The target is a flavodoxin-like domain-containing protein from bacteria.

Target: MKVLIAYATKYGSTGEVAAKVGDVLKSRGMDVTVADIKDKPDPKGYDAAVVGGAVYIGMLNGKAKGFVARHKKTLKGIPVAYFVVSGTMKDDTPENREKIRKKLNPMVKNVVPVDVALFGGAFDPAKGPKMMASEPASDYRDWEKISAWAEDLAEKLKKGVV
Starting minibinder, the first template: SEEAYEEMDRNQDRMIEVLARLRGSPDPELQVRYVQIARRYEAILDAGLSENSPEFVALVREGEELVQ

Predicted structure:
């Protein structure tokens, strides 16, 4: 089973989550390509896709939204999952989930996913804008939750539910 | 369109830069303007307006002039 994991990142943390998801899917016997959306991956020829993005300052990456819109015809023909990282998810409450879930509305309107995950985000000041170089680092990513979701996703993708 | 989403992503980067530069400025006048711009930004988000909306673009441009 050939899977594309396409992610949009501004500061790197989303890419690290995408790589971890990729490692778990590979360990479950899938042929996985992990690609930054800036490099213009093409979902044509894949059996499934995962699209990852981040919410910064209350907004989901434009590149993640654009990727789904550009490729919606192809993506509608295969099982698709989304994940989002956000600092808001440091507190995993129903209110915060709804706030972040709504940011996915443009992607969901284009392609209905088989699953969605919302994870805590991270900020590395060495990778951020120079103006933020003195900002404290943060990392709210729960790698056990990320791995568990990816294992559950592997089973959903193997069922081929579309 | 794909061009519209690429422009939204660029406008998001512009707003991130503006907010970071205003918040980090030692100038007391820019700190007052940071609070004002941040509140207007929250109102844009609450209204569901996009990164390409006239309201968003105008706010970005105002902030960019302040930090030049």
């Amino acid at each position: 089973m050939k899977v594309l994991i396409a992610y949009a990142t501004k500061y790197g943390s989303t890419g690290e989550v995408a790589a971890k998801v990729g490692d778990v899917l590979k360990s479950r016997g899938m042929d996985v390509t992990v690609a930054d959306i800036k490099d213009k991956p093409d979902p044509k020829g894949y059996d499934a896709a995962v699209v990852g993005g981040a919410v910064y300052i209350g907004m989901l990456n434009g590149k993640a939204k654009g990727f789904v819109a550009r490729h919606k015809k192809t993506l509608k023909g295969i099982p698709v999952a989304y994940f989002v990282v956000s600092g808001t998810m440091k507190d995993d409450t129903p209110e915060n989930r709804e706030k972040i879930r709504k940011k996915l509305n443009p992607m969901v309107k284009n392609v209905v996913p088989v699953d969605v995950a919302l994870f805590g985000g991270a900020f590395d000041p060495a990778k951020g804008p120079k103006m933020m170089a003195s900002e404290p680092a943060s990392d709210y990513r729960d790698w056990e939750k990320i791995s568990a979701w990816a294992e559950d996703l592997a089973e959903k993708l193997k069922k081929g539910v579309v | 369109s794909e061009e519209a989403y690429e422009e939204m992503d660029r406008n998001q980067d512009r707003m991130i830069e503006v907010l970071a530069r205003l918040r980090g400025s030692p100038d007391p006048e820019l700190q007052v303007r940071y609070v004002q711009i941040a509140r207007r930004y929250e109102a844009i988000l609450d209204a569901g307006l996009s990164e390409n909306s006239p309201e968003f673009v105008a706010l970005v441009r105002e902030g960019e002039e302040l930090v030049q």

Every structure and every outcome below is a structure prediction model's opinion of the interface; none of it was measured in a laboratory.

### Mutant 1: Y5M and E17D

Will Y5M, together with E17D, both on the binder's helix 1, let the binder engage the target more strongly?

Prediction: No, less strongly. In the template, Y5 lies against the target's K65, G66 and A69, while E17 only grazes P129 and M131. The mutant gets no dependable pose, so its new contacts cannot be read. Losing the aromatic ring at 5 may matter, but the pair is not separated. The template stays.

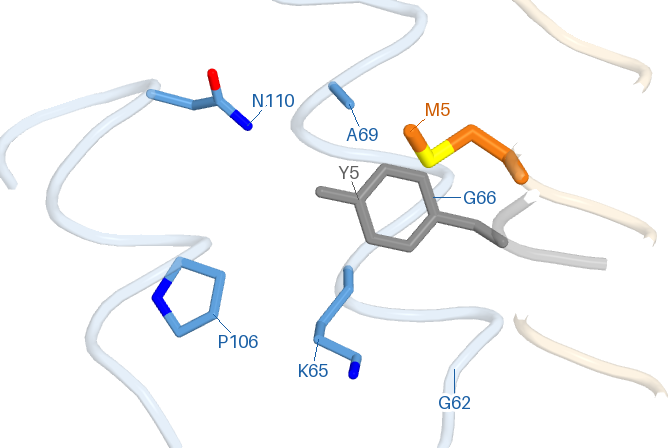
Close-up of Y5M, old side chain gray and new one orange, with the target's G62, K65, G66, A69, P106 and N110 in blue. Dashes in these pictures mark polar contacts in a single prediction; the text follows the consensus of the predictions, so the two can differ.

### Mutant 2: D13E and L19F

Does the pair D13E and L19F, also on helix 1, help or hurt?

Prediction: Neither. D13 forms a salt bridge with the target's K10, and E13 keeps it, since both side chains are acidic. F19 rests on the target's I57, which L19 hardly reached, but Y41 of the binder loses its contact with M59. The template is unchanged.

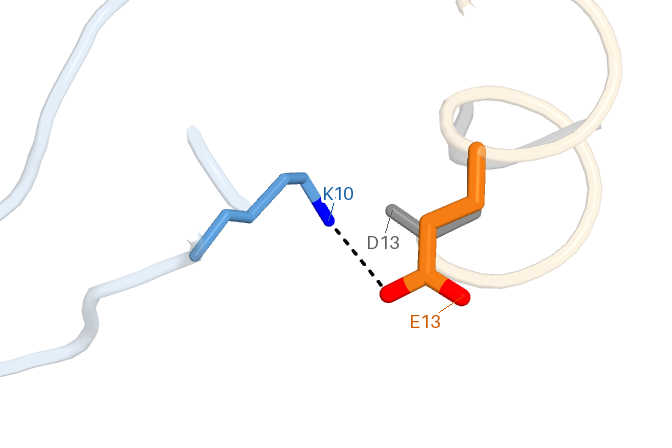
Close-up of D13E with the target's K10.

### Mutant 3: Y5H and E17H

Gain, loss or no change from Y5H combined with E17H?

Prediction: Loss. Y5 again starts against the target's K65, G66 and A69, and E17 has only its slight touch on P129 and M131. Neither histidine is placed reliably. Histidine is aromatic but smaller and more polar than tyrosine, which may suit this spot less well; E17H could also contribute. The template stays.

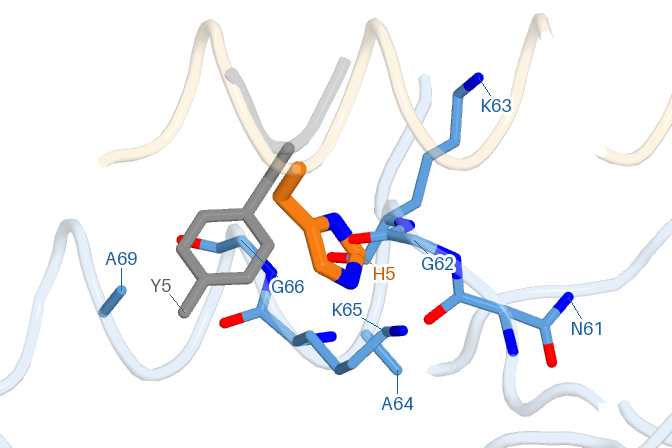
Close-up of Y5H, laid onto the earlier design's pose, with the target's N61, G62, K63, A64, K65, G66 and A69.

### Mutant 4: E2F and D9F

Would E2F and D9F, two acids on helix 1 turned into phenylalanine, disrupt binding to the target?

Prediction: Yes, binding is disrupted. E2 pairs with the target's R70; D9 pairs with K10 and K63 and hydrogen-bonds to the backbone of G62. The mutant has no trustworthy pose. Phenylalanine carries no charge to answer those basic residues, a likely reason for the loss. The template stays.

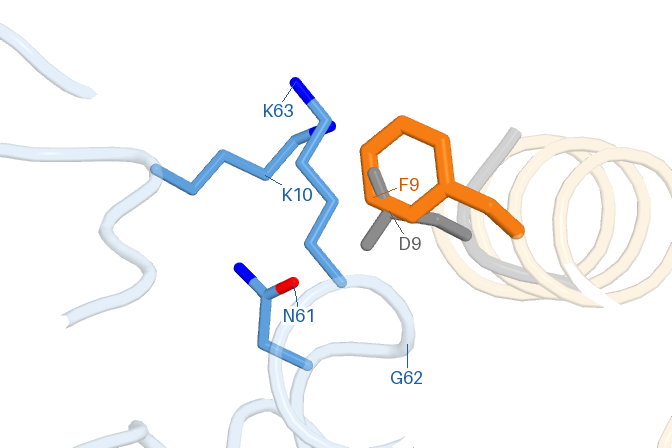
Close-up of D9F with the target's K10, N61, G62 and K63.

### Mutant 5: A38S

Could you kindly advise me whether A38S, on helix 2, weakens or strengthens the grip of this binder on the target?

Prediction: Strengthens it, by a large margin. Neither A38 nor S38 has a steady contact with the target, so the effect is not a direct one. Elsewhere, Y5 now also touches the target's G62 and D9 gains a hydrogen bond to the backbone of K63, while E2 loses packing on R70 and Y41 loses M59. These shifts do not clearly explain so large an improvement. S38 joins the template.

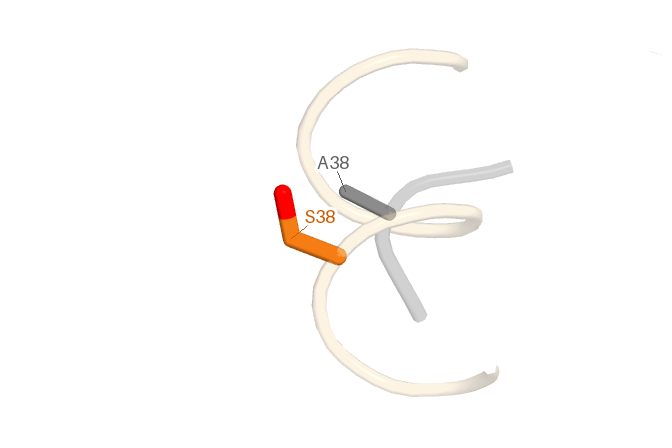
Close-up of A38S, where no target residue is close enough to be drawn.

### Mutant 6: Y5F and E51L

Will Y5F, with E51L in the loop before helix 3, let the binder engage the target more strongly?

Prediction: No, far less strongly. Y5 covers the target's G62, K65, G66 and A69; E51 touches M59 and forms a salt bridge with K65. The mutant's pose is too uncertain to read. E51L removes a charge that K65 can pair with, a plausible cause, though Y5F may share the blame. The template stays.

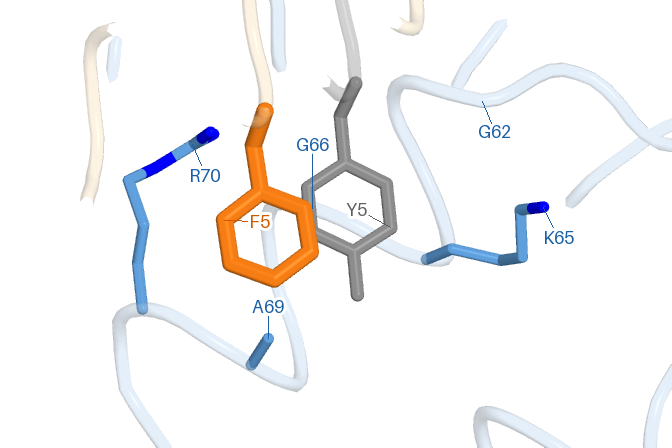
Close-up of Y5F with the target's G62, K65, G66, A69 and R70.

### Mutant 7: Q12E

Does Q12E, on helix 1, help or hurt?

Prediction: Hurts, severely. Q12 sits on the target's M59 and hydrogen-bonds to the backbone of L60. E12 gains salt bridges with K10 and K65, touches M59 and N61, and hydrogen-bonds to the backbone of G62. Meanwhile Y5 and D9 both lose their contacts with G62. Perhaps the new acid disturbs neighbors that were already well placed. The template stays.

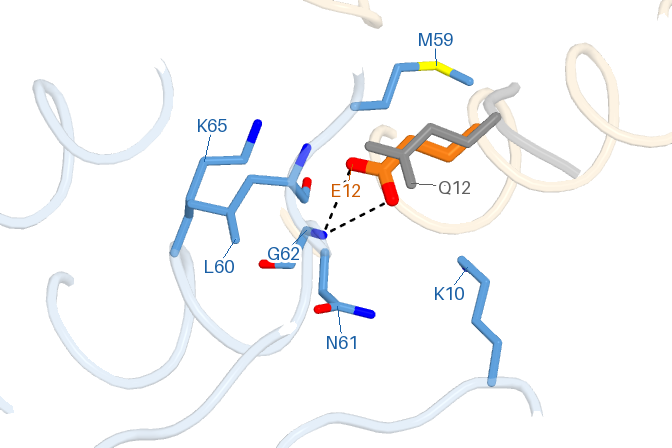
Close-up of Q12E with the target's K10, M59, L60, N61, G62 and K65.

### Mutant 8: Y5F, Y41R and I44A

Gain, loss or no change from Y5F on helix 1 with Y41R and I44A on helix 2?

Prediction: Loss. F5 keeps the target's K65, G66 and A69 but gives up G62. R41 retains Y41's packing on I57 and the hydrogen bond to its backbone, and position 44 has no steady contact either way. Q12 gains a hydrogen bond to the backbone of G62, while D9 loses one to that of K63. The loss cannot be pinned on one substitution. The template stays.

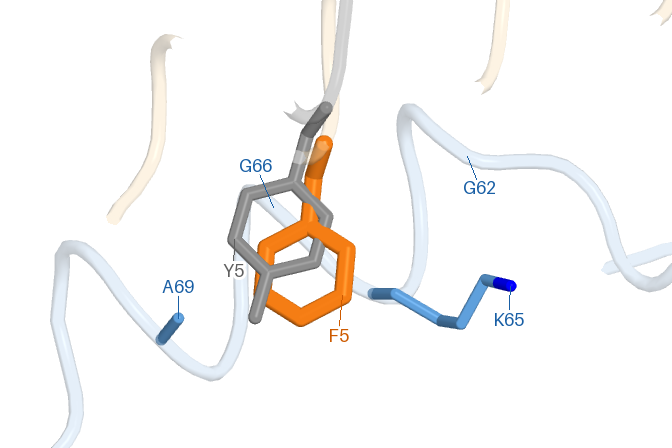
Close-up of Y5F with the target's G62, K65, G66 and A69.

### Mutant 9: D13Q

Would D13Q disrupt binding to the target?

Prediction: Yes, binding is disrupted. D13 holds the target's K10 through a salt bridge; Q13 instead hydrogen-bonds to Y11. Glutamine is polar but uncharged, so the lost charge pairing is the likely reason. D13E, which kept that pairing, came with no such loss. The template stays.

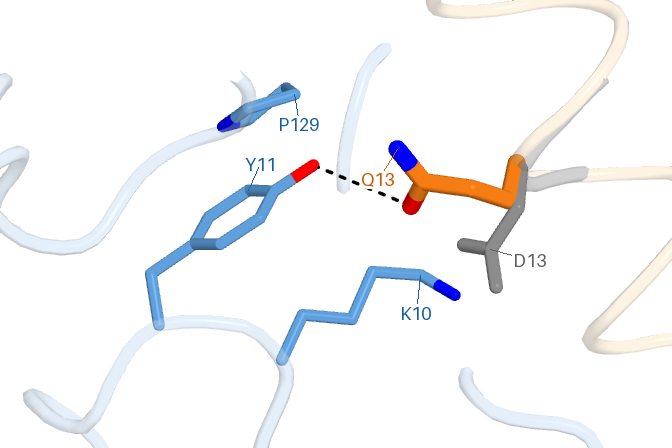
Close-up of D13Q with the target's K10, Y11 and P129.

### Mutant 10: D9E and P26E

Could you kindly advise me whether D9E, with P26E in a loop, weakens or strengthens the grip of this binder on the target?

Prediction: Weakens it. E9 keeps the salt bridges with the target's K10 and K63 and the hydrogen bonds to the backbones of G62 and K63, but no longer packs on G62; Y5 loses G62 too. Position 26 has no steady contact before or after. The longer acid may fit less neatly, though P26E is not ruled out. The template stays.

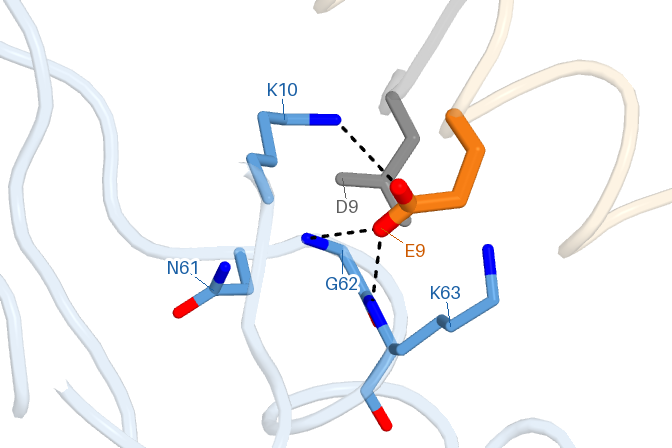
Close-up of D9E in the mutant that also carries P26E, with the target's K10, N61, G62 and K63.

### Mutant 11: Y5D, D9N and Q12L

Will Y5D, D9N and Q12L, all on helix 1, let the binder engage the target more strongly?

Prediction: No, far less strongly. The template uses Y5 on the target's G62, K65, G66 and A69, D9 on K10, K63 and G62, and Q12 on M59 and the backbone of L60. No reliable pose remains. The mutant gives up an aromatic ring, a charge and a polar group at once, so the damage cannot be divided among them. The template stays.

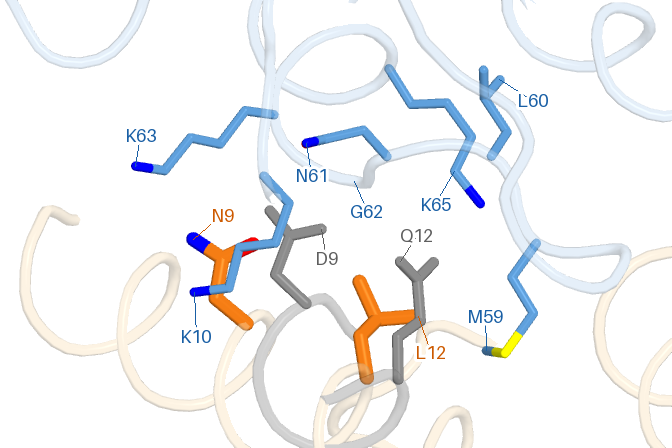
Close-up of D9N and Q12L with the target's K10, M59, L60, N61, G62, K63 and K65.

### Mutant 12: D9E

Does D9E on its own help or hurt?

Prediction: Hurts. E9 keeps both salt bridges, to the target's K10 and K63, both backbone hydrogen bonds and the packing on G62, and even adds packing on K63. The listed contacts therefore do not explain the loss; the extra length of glutamate is only a possible reason. The template stays.

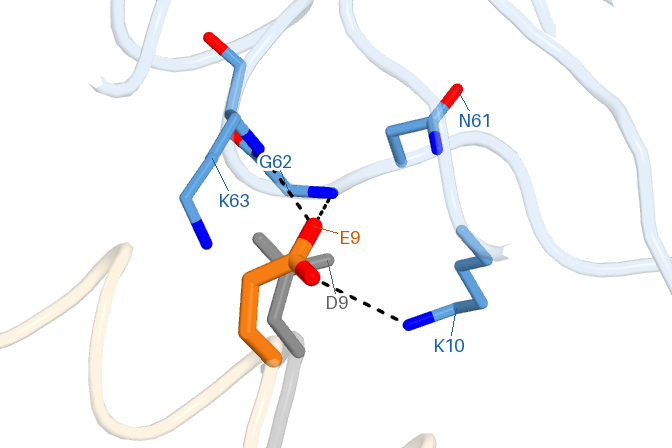
Close-up of D9E as a single substitution, with the target's K10, N61, G62 and K63.

### Mutant 13: E17L and L45D

Gain, loss or no change from E17L on helix 1 with L45D on helix 2?

Prediction: No change. L17 spreads from the target's M131 to P129 and M132 as well, as a greasy side chain might. D45 trades L45's packing on M59 for a salt bridge with K103. Y41 and I16 also pick up contacts, yet the sum is no better. The template stays.

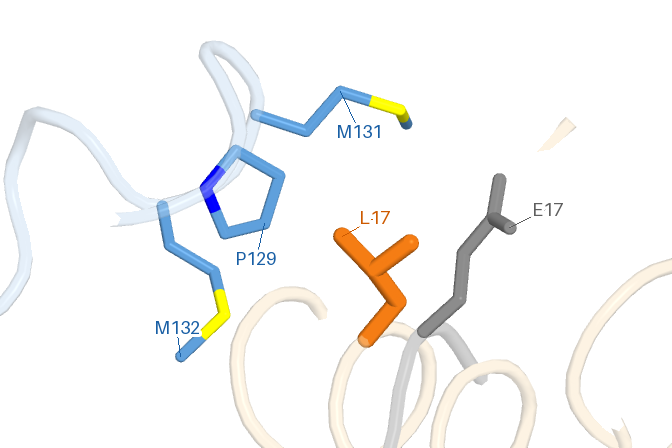
Close-up of E17L with the target's P129, M131 and M132.

### Mutant 14: E51L

Would E51L alone disrupt binding to the target?

Prediction: Yes, binding is badly disrupted. E51 touches the target's M59 and pairs with K65; L51 has no dependable pose. Leucine cannot form that salt bridge, the likeliest reason. This substitution alone is enough for a large loss, which casts light on its earlier pairing with Y5F. The template stays.

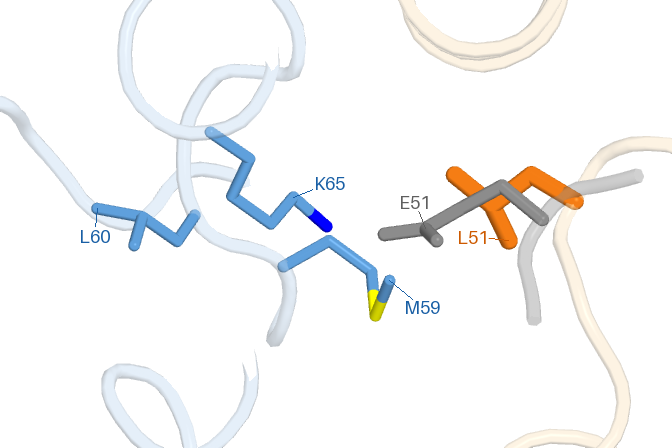
Close-up of E51L with the target's M59, L60 and K65.

### Mutant 15: E2K, M15F and Y41M

Could you kindly advise me whether E2K, M15F and Y41M together weaken or strengthen the grip of this binder on the target?

Prediction: They weaken it. E2 pairs with the target's R70, whereas K2 puts a like charge near K40 and R70, a probable source of repulsion. F15 gains packing on M59, but M41 loses Y41's hydrogen bond to the backbone of I57. Y5 and D9 also lose contacts with G62. The shares are not separable. The template stays.

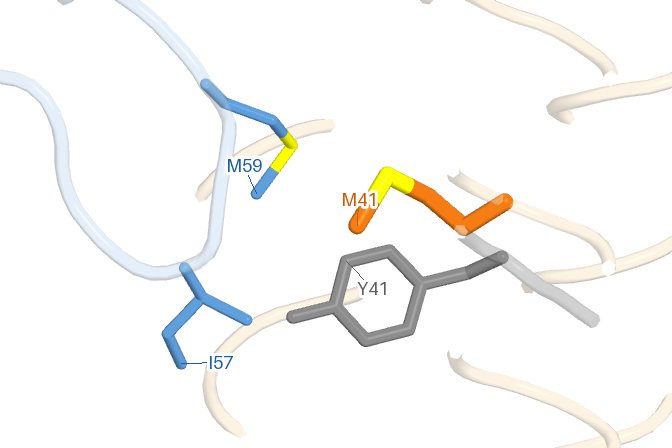
Close-up of Y41M with the target's I57 and M59.

### Mutant 16: E2D and R23K

Will E2D with R23K, both on helix 1, let the binder engage the target more strongly?

Prediction: Yes, more strongly. D2 keeps the salt bridge with the target's R70 and adds packing on it, whereas K23 loses R23's salt bridge with E135. The shorter acid may sit better against R70, but the two substitutions are not tested apart. Both join the template.

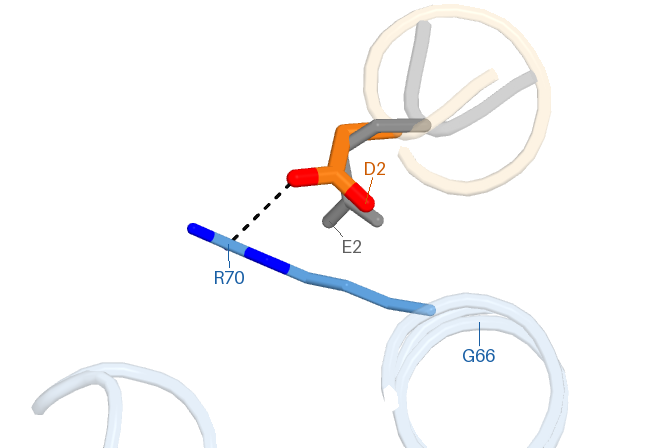
Close-up of E2D with the target's G66 and R70.

### Mutant 17: E7Q, Y41K and E42K

Does the trio E7Q on helix 1 and Y41K and E42K on helix 2 help or hurt?

Prediction: Helps. K41 keeps Y41's packing on the target's I57 and the hydrogen bond to its backbone. Positions 7 and 42 have no steady contact before or after. The contacts thus leave the gain unexplained, and no single substitution can claim it. All three join the template.

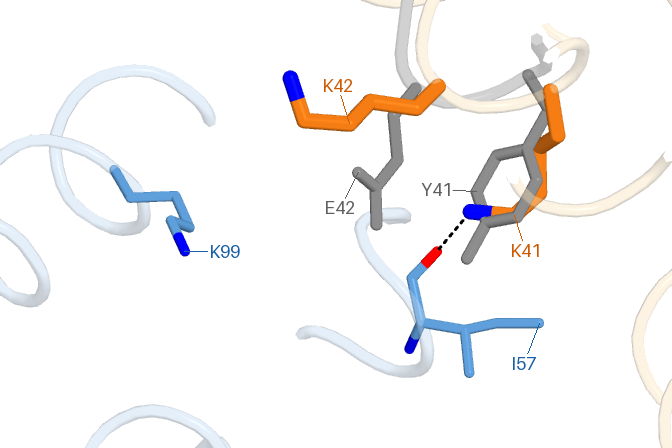
Close-up of Y41K and E42K with the target's I57 and K99.

### Mutant 18: E17K and E51N

Gain, loss or no change from E17K on helix 1 with E51N in the loop?

Prediction: Loss. K17 still packs on the target's M131. N51 keeps M59 but loses the salt bridge with K65, since asparagine has no charge; that is a likely contributor. D9 also loses its pairing with K10, while Q12 swaps its hydrogen bond to the backbone of L60 for ones to Y56 and M59. The template stays.

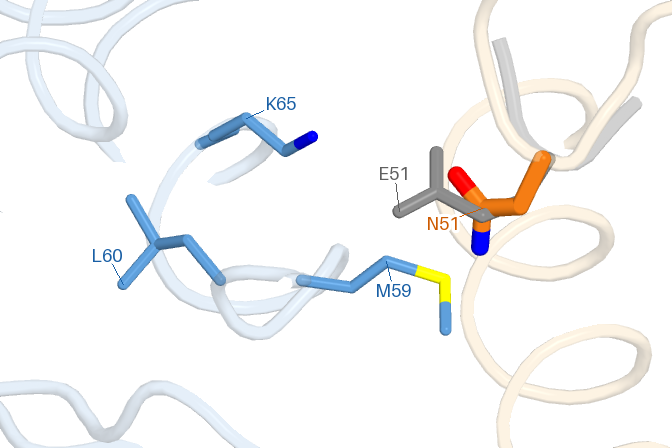
Close-up of E51N with the target's M59, L60 and K65.

### Which design comes out best?

The best is the template after mutant 17, carrying E2D, E7Q, R23K, A38S, Y41K and E42K. It is predicted to be far better than the start, with a confidently modelled interface.

Final design: SDEAYEQMDRNQDRMIEVLARLKGSPDPELQVRYVQISRRKKAILDAGLSENSPEFVALVREGEELVQ

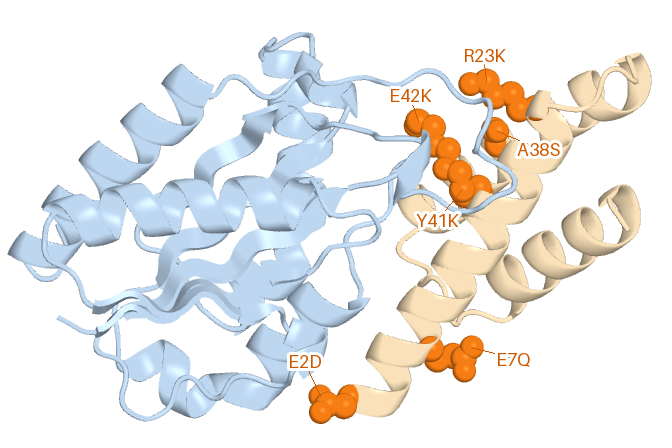
The whole final complex, target pale blue and binder pale orange, with the side chains that differ from the start as orange spheres.

### What does this target want from a binder?

The predictions favor acids facing the target's basic patch. D9 meets K10 and K63, D13 meets K10, E51 meets K65, and D2 meets R70. At 9, aspartate is preferred even to glutamate. At 13, the charge seems to matter more than the length. At 51, leucine alone is very costly, and asparagine fares poorly in company. At 2, an acid looks right, and a lysine or phenylalanine appears only in losing combinations.

Y5 is best left as tyrosine, over G62, K65, G66 and A69: M, H, F and D all appear in weaker mutants, though never alone. Q12 should stay polar and uncharged, because glutamate hurts despite its new salt bridges. Around M59, I57 and M131, the binder offers M15, I16, A20 and L45, with K41 reaching the backbone of I57; position 41 is less settled, since arginine and methionine occur only in mixed losses.

What to avoid is removing an acid that faces a lysine, or adding one where the neighbors already fit. Finally, A38S is a reminder that a position without target contacts can still matter greatly in the predictions, for reasons the contacts do not show.